Researcher: The target is a bacterial PIN domain-containing protein: MSNKAIVLDANILIRAVLGTRVRELVMAHVHAVQFFAPDVAYTDARKYLPALLEKRGVASESAIAVLDSLVPLIQIVDAEIYGDAQAAALQRIGARDADDWPVLACAMAIGCPVWTEDADFFGTGVATWTTDRIQFYLN

The starting binder is a nanobody: EVQLVESGGGLVQPGRSLTLSCAASGSNFSLQIMGWYRQAPGKQRELVAAIVTILTHEADSVKGRFTISRDNAKNSIYLQMNSLRPEDTALYYCARIQQTLGLGIYWGQGTQVTVSS

Backbone model:
Amino acid sequence: MSNKAIVLDANILIRAVLGTRVRELVMAHVHAVQFFAPDVAYTDARKYLPALLEKRGVASESAIAVLDSLVPLIQIVDAEIYGDAQAAALQRIGARDADDWPVLACAMAIGCPVWTEDADFFGTGVATWTTDRIQFYLN
Amino acid sequence: EVQLVESGGGLVQPGRSLTLSCAASGSNFSLQIMGWYRQAPGKQRELVAAIVTILTHEADSVKGRFTISRDNAKNSIYLQMNSLRPEDTALYYCARIQQTLGLGIYWGQGTQVTVSS
Repeated sequence: MSNKAIVLDANILIRAVLGTRVRELVMAHVHAVQFFAPDVAYTDARKYLPALLEKRGVASESAIAVLDSLVPLIQIVDAEIYGDAQAAALQRIGARDADDWPVLACAMAIGCPVWTEDADFFGTGVATWTTDRIQFYLN
Repeated sequence: EVQLVESGGGLVQPGRSLTLSCAASGSNFSLQIMGWYRQAPGKQRELVAAIVTILTHEADSVKGRFTISRDNAKNSIYLQMNSLRPEDTALYYCARIQQTLGLGIYWGQGTQVTVSS
């Protein structure tokens, strides 16, 4: 088992589908790092991708195929595993953005950092990595 | 039981091409994370290319020259290596990567690629 793990938020999942940087970082480190996302982040990414692609005039079927292809790479974490941490997560992030609690709770339950671009995770007691900086953690 | 058998290595001149093959045993081949790694003398083993479902990745040092592909009917992956350079000389390993159960790698025995005049 790898010594490193990290939880991705929904926006990072969307970036993995729509761009190359996140996907390349995940693929380059699949043998040494465990990547996780809460189930709701995956559901949200699947829900929002068609609208994002419609604005760009791109067929959503290929993007959904890419998202579904990430499942072997990015382990989906069921709410049963992180749900007991909901109250603690809401205390830490709820005033800033209550919708972020599943990502924070997932990271708390696993005991690992969060990969996100959202500054609302600062000061929550969980280490936070942006895409620009994350290779210092992944290496 | 997982067994990985590489073939296709050899001695080639710079600028030429080789295709490496890896036959895998076992079920659910199309869902497995598969890859090619290489190890040059005195260096650490490094990822060259990876494939899972429809997603492929080639390392920056080989991007544009090497292409990973898969044939699910033959339970095989391939590495097409074009425009070979002396620095591509290495022992090339086929790998199956597990992300979930104990995060591990199943290695083949390796096939030698030597690029030399």

Which part of the target are we looking at?

Modeller: The site combines helical residues R23, E24, M27, A28, A65, V66, S69, L70, P72 and L73, strand residues V33, Q34, F35 and Q75, and loop residues N3, V30, H31 and A32. Numbering runs sequentially along each chain, without an antibody scheme. Every structure and every effect on binding here is a computed prediction, not a measurement.

Researcher: Take the binder substitutions L31V in CDR1 and L55Y in CDR2. Is the pair favourable or unfavourable for binding?

Modeller: Unfavourable, by prediction. Neither the starting design nor this mutant can be placed reliably on the target, so contacts cannot explain the difference. The start remains our baseline, the best design so far.

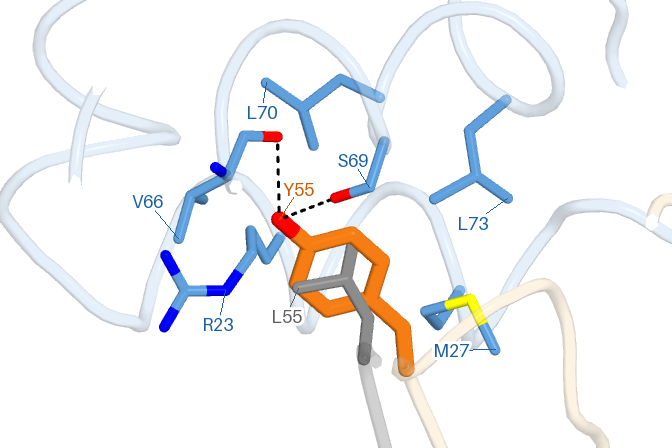
L55Y near target R23, M27, V66 and L70, with the old side chain gray, the new one orange and target residues blue. Throughout, dashed lines are the polar contacts of just the one model drawn; some don't hold up in repeat predictions, and the text doesn't count them.

Researcher: Which way does T53G in CDR2, together with L103I in CDR3, shift affinity?

Modeller: Upward; predicted affinity rises sharply, and this becomes the baseline. The binder now has a well-defined pose, with I103 against target N3, H31, A32, V33 and Q34, and G53 just grazing target S69. Isoleucine may fit that patch better, or glycine may let CDR2 settle, but neither can be credited alone.

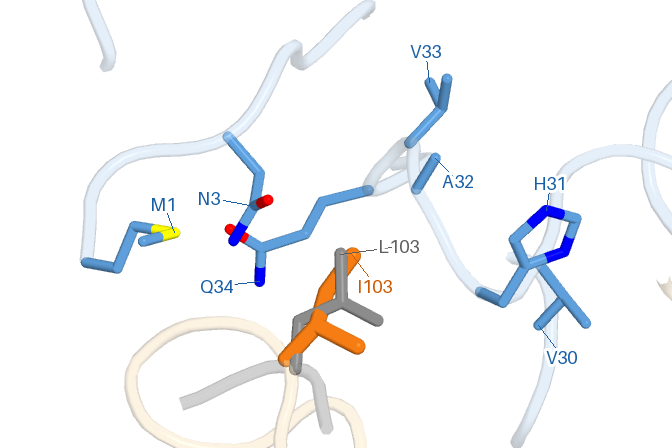
L103I beside target N3, H31, A32, V33 and Q34.

Researcher: Binder L55 lies against target R23, M27, V66, S69 and L70, and I103 covers the patch you just described. Is binding diminished with L55I and I103T?

Modeller: Yes, greatly diminished in the prediction. I55 keeps the same neighbours, while T103 retains only target H31. Binder Y37 also loses its packing against H31, though binder Q99 gains some against target V30. The smaller, more polar threonine is a plausible cause, but the altered branching at 55 could contribute.

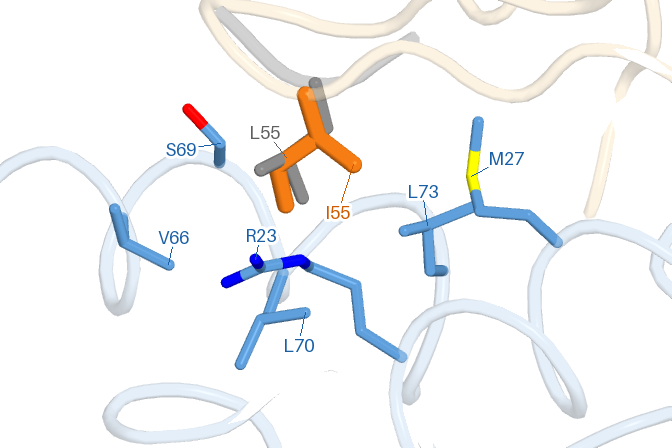
L55I among target R23, M27, V66, S69 and L70.

Researcher: Q99 in CDR3 hydrogen-bonds to the backbone of target V30 and V33, and to target Q75 through both its side chain and its backbone. Does Q99L make the binder less effective?

Modeller: No; it is predicted to be about equally effective, and the baseline keeps Q99. Leucine only brushes target V30, Q34, P72, L73 and Q75, and binder I97 loses its packing against V30. The contacts don't explain why those losses cost so little.

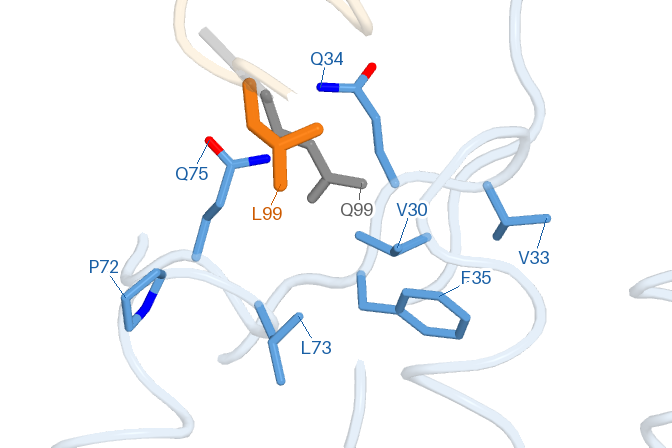
Q99L near target V30, V33, Q34 and Q75.

Researcher: L55S changes the leucine lying between target M27, V66 and L70. Does this mutant bind more tightly or more loosely than the baseline?

Modeller: Far more loosely, as modelled, with no dependable pose. Serine is short and polar, so it probably leaves that largely hydrophobic patch unfilled.

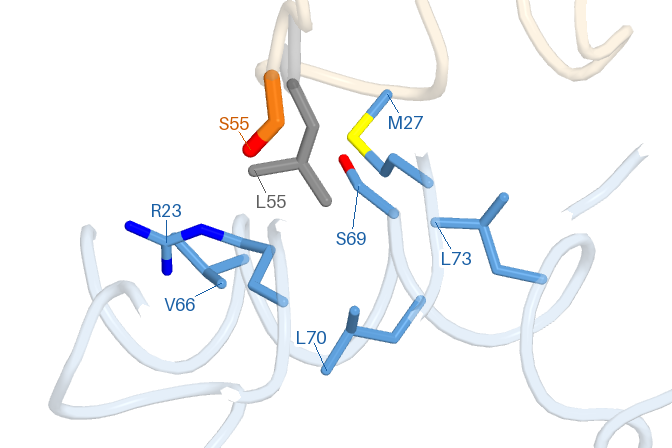
L55S with target R23, M27, V66 and L70.

Researcher: I105 in CDR3 makes only glancing contact with target H31. Is I105H favourable or unfavourable?

Modeller: Strongly unfavourable in the prediction, and the binder's placement becomes uncertain. So light a contact doesn't account for that. The isoleucine may help support the loop in a way that a polar ring cannot.

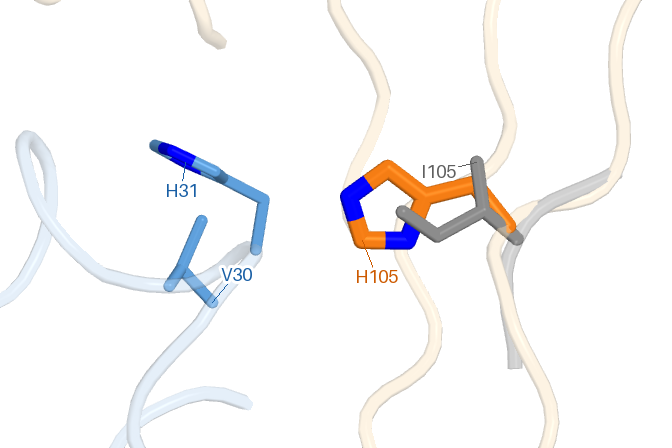
I105H next to target V30 and H31.

Researcher: I54 in CDR2 rests on target A65 and V66, and its backbone hydrogen-bonds to S69. Binder Q99 bonds to target V30, V33 and Q75. Which way do I54T and Q99R together move affinity?

Modeller: Downward; computed affinity drops steeply, and no reliable pose emerges. Threonine offers less hydrophobic surface, and arginine adds length and charge. Either could be responsible.

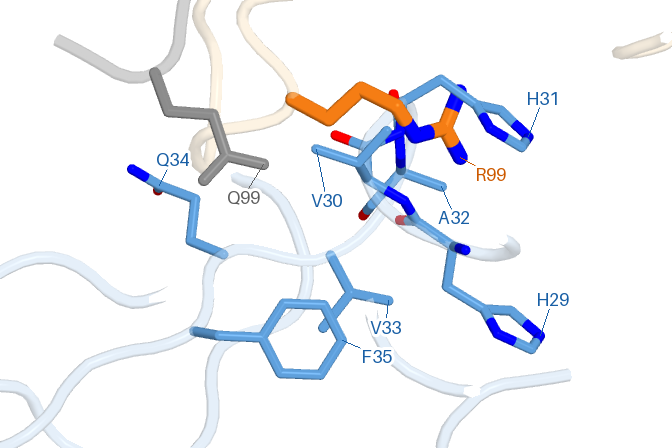
Q99R beside target V30, H31, V33 and Q34.

Researcher: I51 in CDR2 just reaches target M27. Is binding diminished when I51T is combined with Q99S, at that same hydrogen-bonding glutamine?

Modeller: Yes, predicted binding is much diminished, and the pose is unresolved. Serine may be too short for glutamine's bonds, but leucine was tolerated without them. That raises the possibility that I51 supports the shape of CDR2, although this pair cannot establish it.

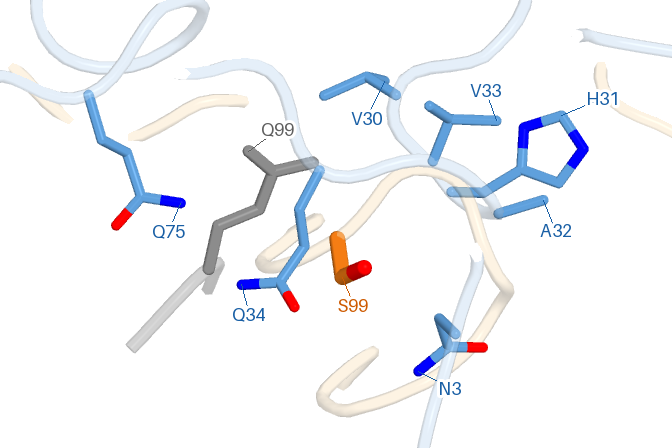
Q99S near target V30, V33, Q34 and Q75.

Researcher: Binder L55 touches target R23 as well as its nonpolar neighbours. Does L55E render the binder less effective?

Modeller: Yes, far less effective by prediction, with no trustworthy placement. Glutamate could in principle pair with R23, but burying a charge beside target M27, V66 and L70 probably costs more than that would return.

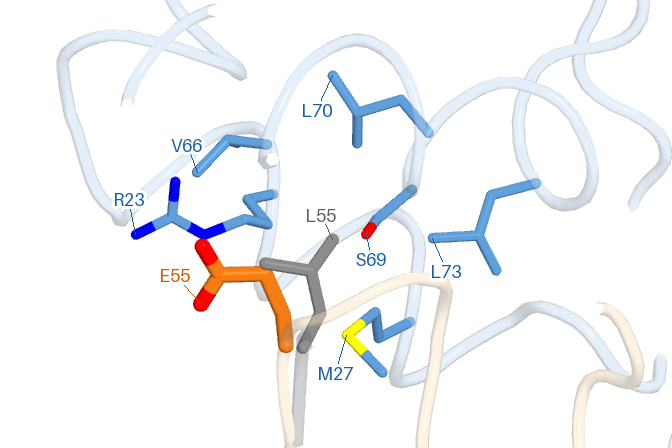
L55E among target R23, M27, V66 and L70.

Researcher: With L55D at that same patch, is binding tighter or looser than the baseline's?

Modeller: It is expected to be much looser, again without a settled pose. Aspartate resembles leucine in outline but is charged, which suggests that this patch needs hydrophobic character as well as shape.

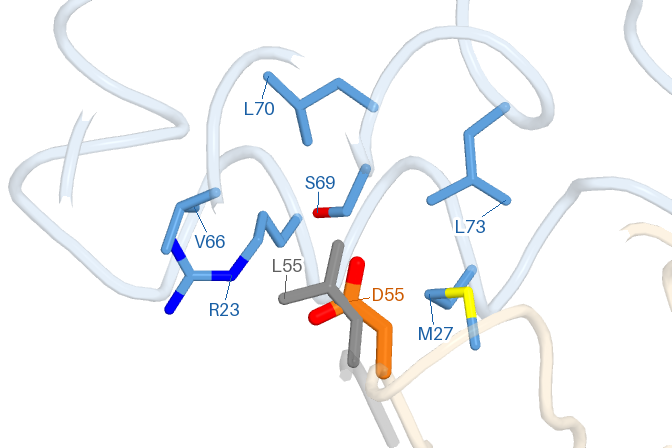
L55D alongside target R23, M27, V66 and L70.

Researcher: G102 in CDR3 skims target Q34. Is G102T favourable or unfavourable?

Modeller: Favourable, as computed, and it joins the baseline. T102 itself only grazes target N3 and Q34, but binder L101 gains a backbone hydrogen bond to Q34, and binder Q99 now packs against target V30. Threonine is less flexible than glycine and suits an extended backbone, so it may steady the loop along the target's strand.

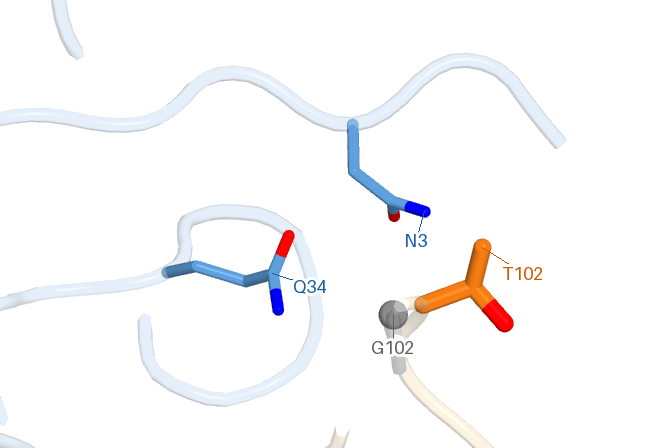
G102T beside target N3 and Q34.

Researcher: In this baseline, L55 still contacts target R23, M27, V66, S69 and L70. Is binding diminished by L55Y alone?

Modeller: Yes, heavily diminished in the prediction, and the mutant cannot be placed with confidence. Tyrosine's ring and hydroxyl are probably too bulky or too polar for the space leucine fills. The earlier mutant pairing it with L31V pointed the same way.

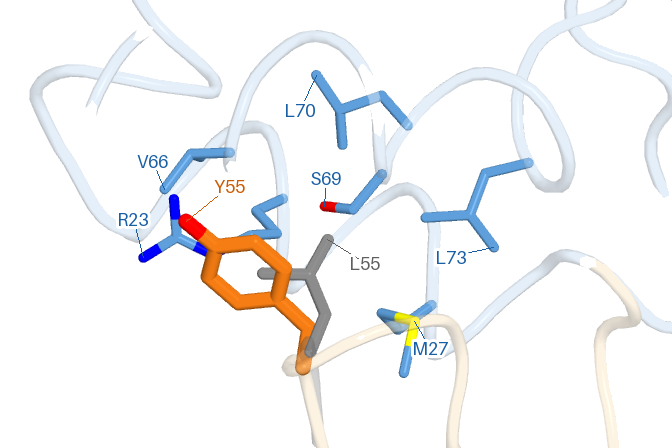
L55Y with target R23, M27, V66, S69 and L70.

Researcher: I33 in CDR1 sits against target V30, P72 and L73. Does I33L leave the binder less effective?

Modeller: Yes, much less effective, as modelled. Leucine keeps V30 and L73 but loses P72, and binder Q99 loses its hydrogen bond to target Q75. The two side chains are isomers, so the likely issue is shape: branching close to the backbone seems to fit this spot.

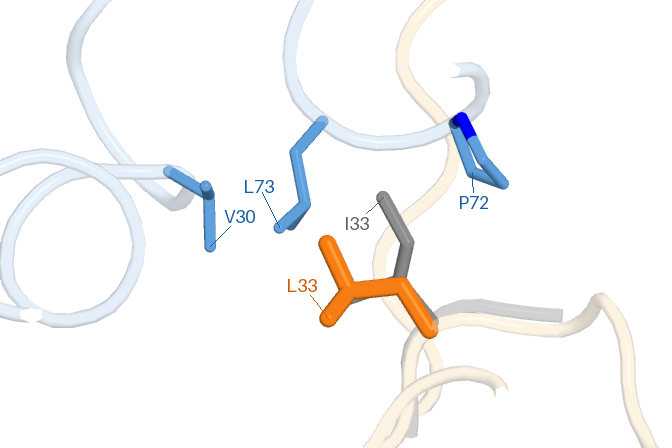
I33L near target V30, P72 and L73.

Researcher: Binder Q99 bonds to target V30, V33 and Q75, while binder I103 covers target N3 and H31 through Q34. In which direction do Q99R and I103L shift affinity?

Modeller: Downward; predicted affinity falls a long way. R99 keeps the bonds to the V30 and V33 backbone and adds one to the backbone of target L73, but bonds to Q75 through its own backbone instead of its side chain. L103 loses target V33. Both mutants containing R99 fare badly, yet this one also undoes L103I, part of an earlier large gain, so the cause remains open.

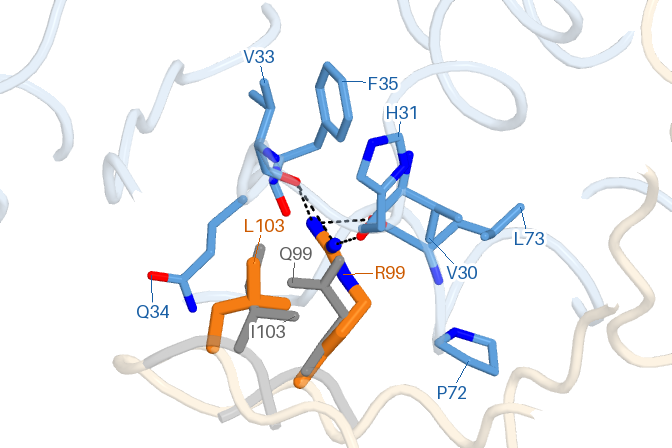
Q99R and I103L with target V30, H31, V33, Q34 and L73.

Researcher: H57 in CDR2 leans on target M27 and A28. Does the H57Y mutant bind more tightly or more loosely?

Modeller: More tightly, by prediction, and it becomes the baseline. Y57 keeps both contacts and also reaches target E24. The larger aromatic ring probably covers more of that helix face.

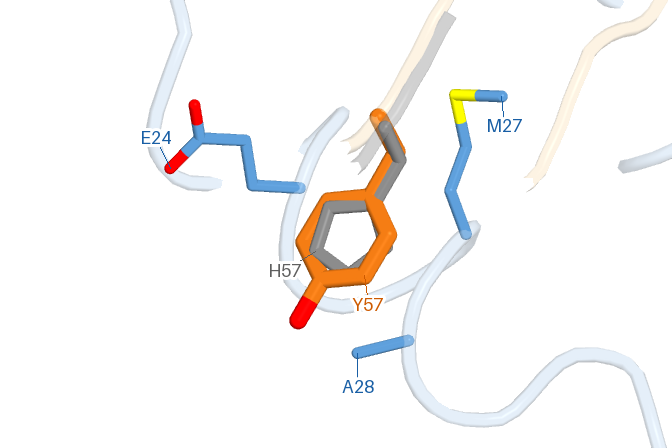
H57Y beside target E24, M27 and A28.

Researcher: With Y57 spanning target E24, M27 and A28, is Y57Q favourable or unfavourable?

Modeller: Unfavourable in the prediction, so tyrosine stays. Glutamine reaches E24 and M27 but loses A28. Of the residues tried here, only tyrosine spans the whole patch, plausibly because it is broad and rigid.

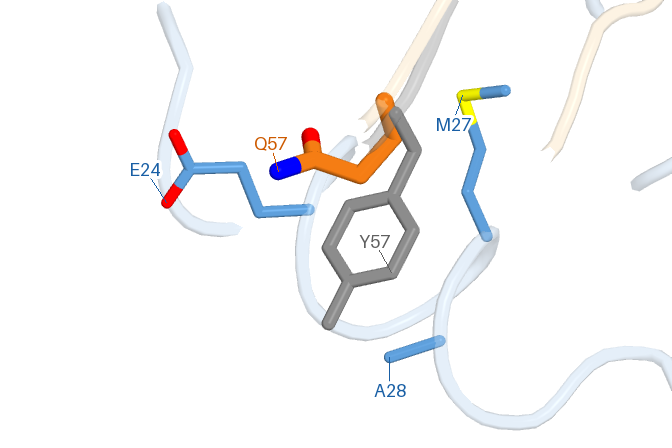
Y57Q next to target E24, M27 and A28.

Researcher: T100 in CDR3 hydrogen-bonds through its backbone to target Q34 and Q75. Which way does T100N shift affinity?

Modeller: Neither way; predicted affinity is about unchanged, and the baseline keeps T100. Asparagine retains the bond to Q34 and loses the one to Q75. This position works through its backbone, which may be why it tolerates another small polar side chain.

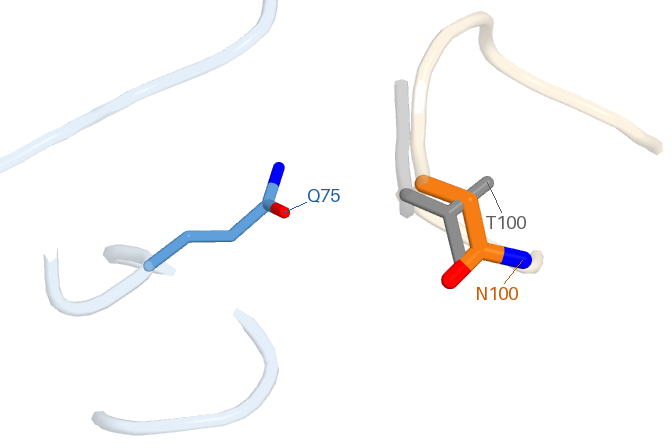
T100N near target Q75.

Researcher: Which design comes out best overall?

Modeller: The one carrying T53G, H57Y, G102T and L103I: EVQLVESGGGLVQPGRSLTLSCAASGSNFSLQIMGWYRQAPGKQRELVAAIVGILTYEADSVKGRFTISRDNAKNSIYLQMNSLRPEDTALYYCARIQQTLTIGIYWGQGTQVTVSS

It is predicted to bind far better than the start, with a confidently modelled interface.

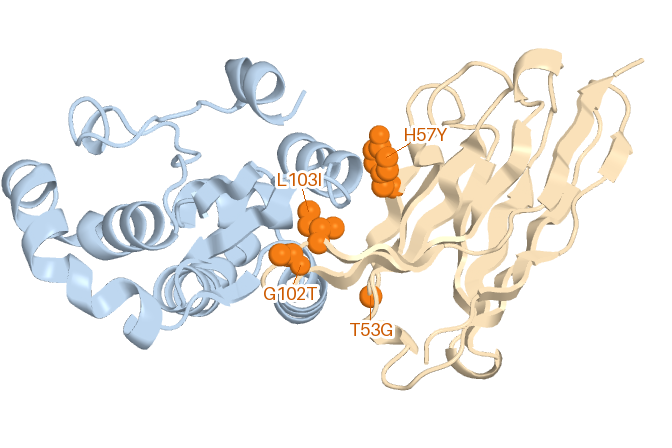
The whole final complex, with the target pale blue, the binder pale orange and side chains that differ from the start as orange spheres.

Researcher: What does this target want from a binder?

Modeller: The predictions favour closely fitted hydrophobic side chains on the target's helices. Binder L55 fills the patch around target M27, V66 and L70, binder I33 fits target V30, P72 and L73, and binder Y57 spans target E24, M27 and A28. Binder V52 and I54 add packing on either side of G53.

In CDR3, they favour isoleucine at 103, against target N3 and H31 through Q34, though it was never changed alone. They also favour isoleucine at 105 and threonine over glycine at 102, with the backbone of binder T100 and L101 bonding to target Q34. Binder Q99 supplies further hydrogen bonds, yet leucine serves about as well there, as does asparagine at 100. The framework contributes too, although those positions were not varied: binder Y37 bonds to target H31, binder L47 rests on target A28, and binder K63 forms a salt bridge with target E24.

The predictions argue against small polar, acidic or tyrosine side chains at binder position 55, leucine at 33, histidine at 105 and glutamine at 57. Arginine or serine at 99 and threonine at 51, 54 or 103 also deserve caution, though that evidence comes only from paired substitutions.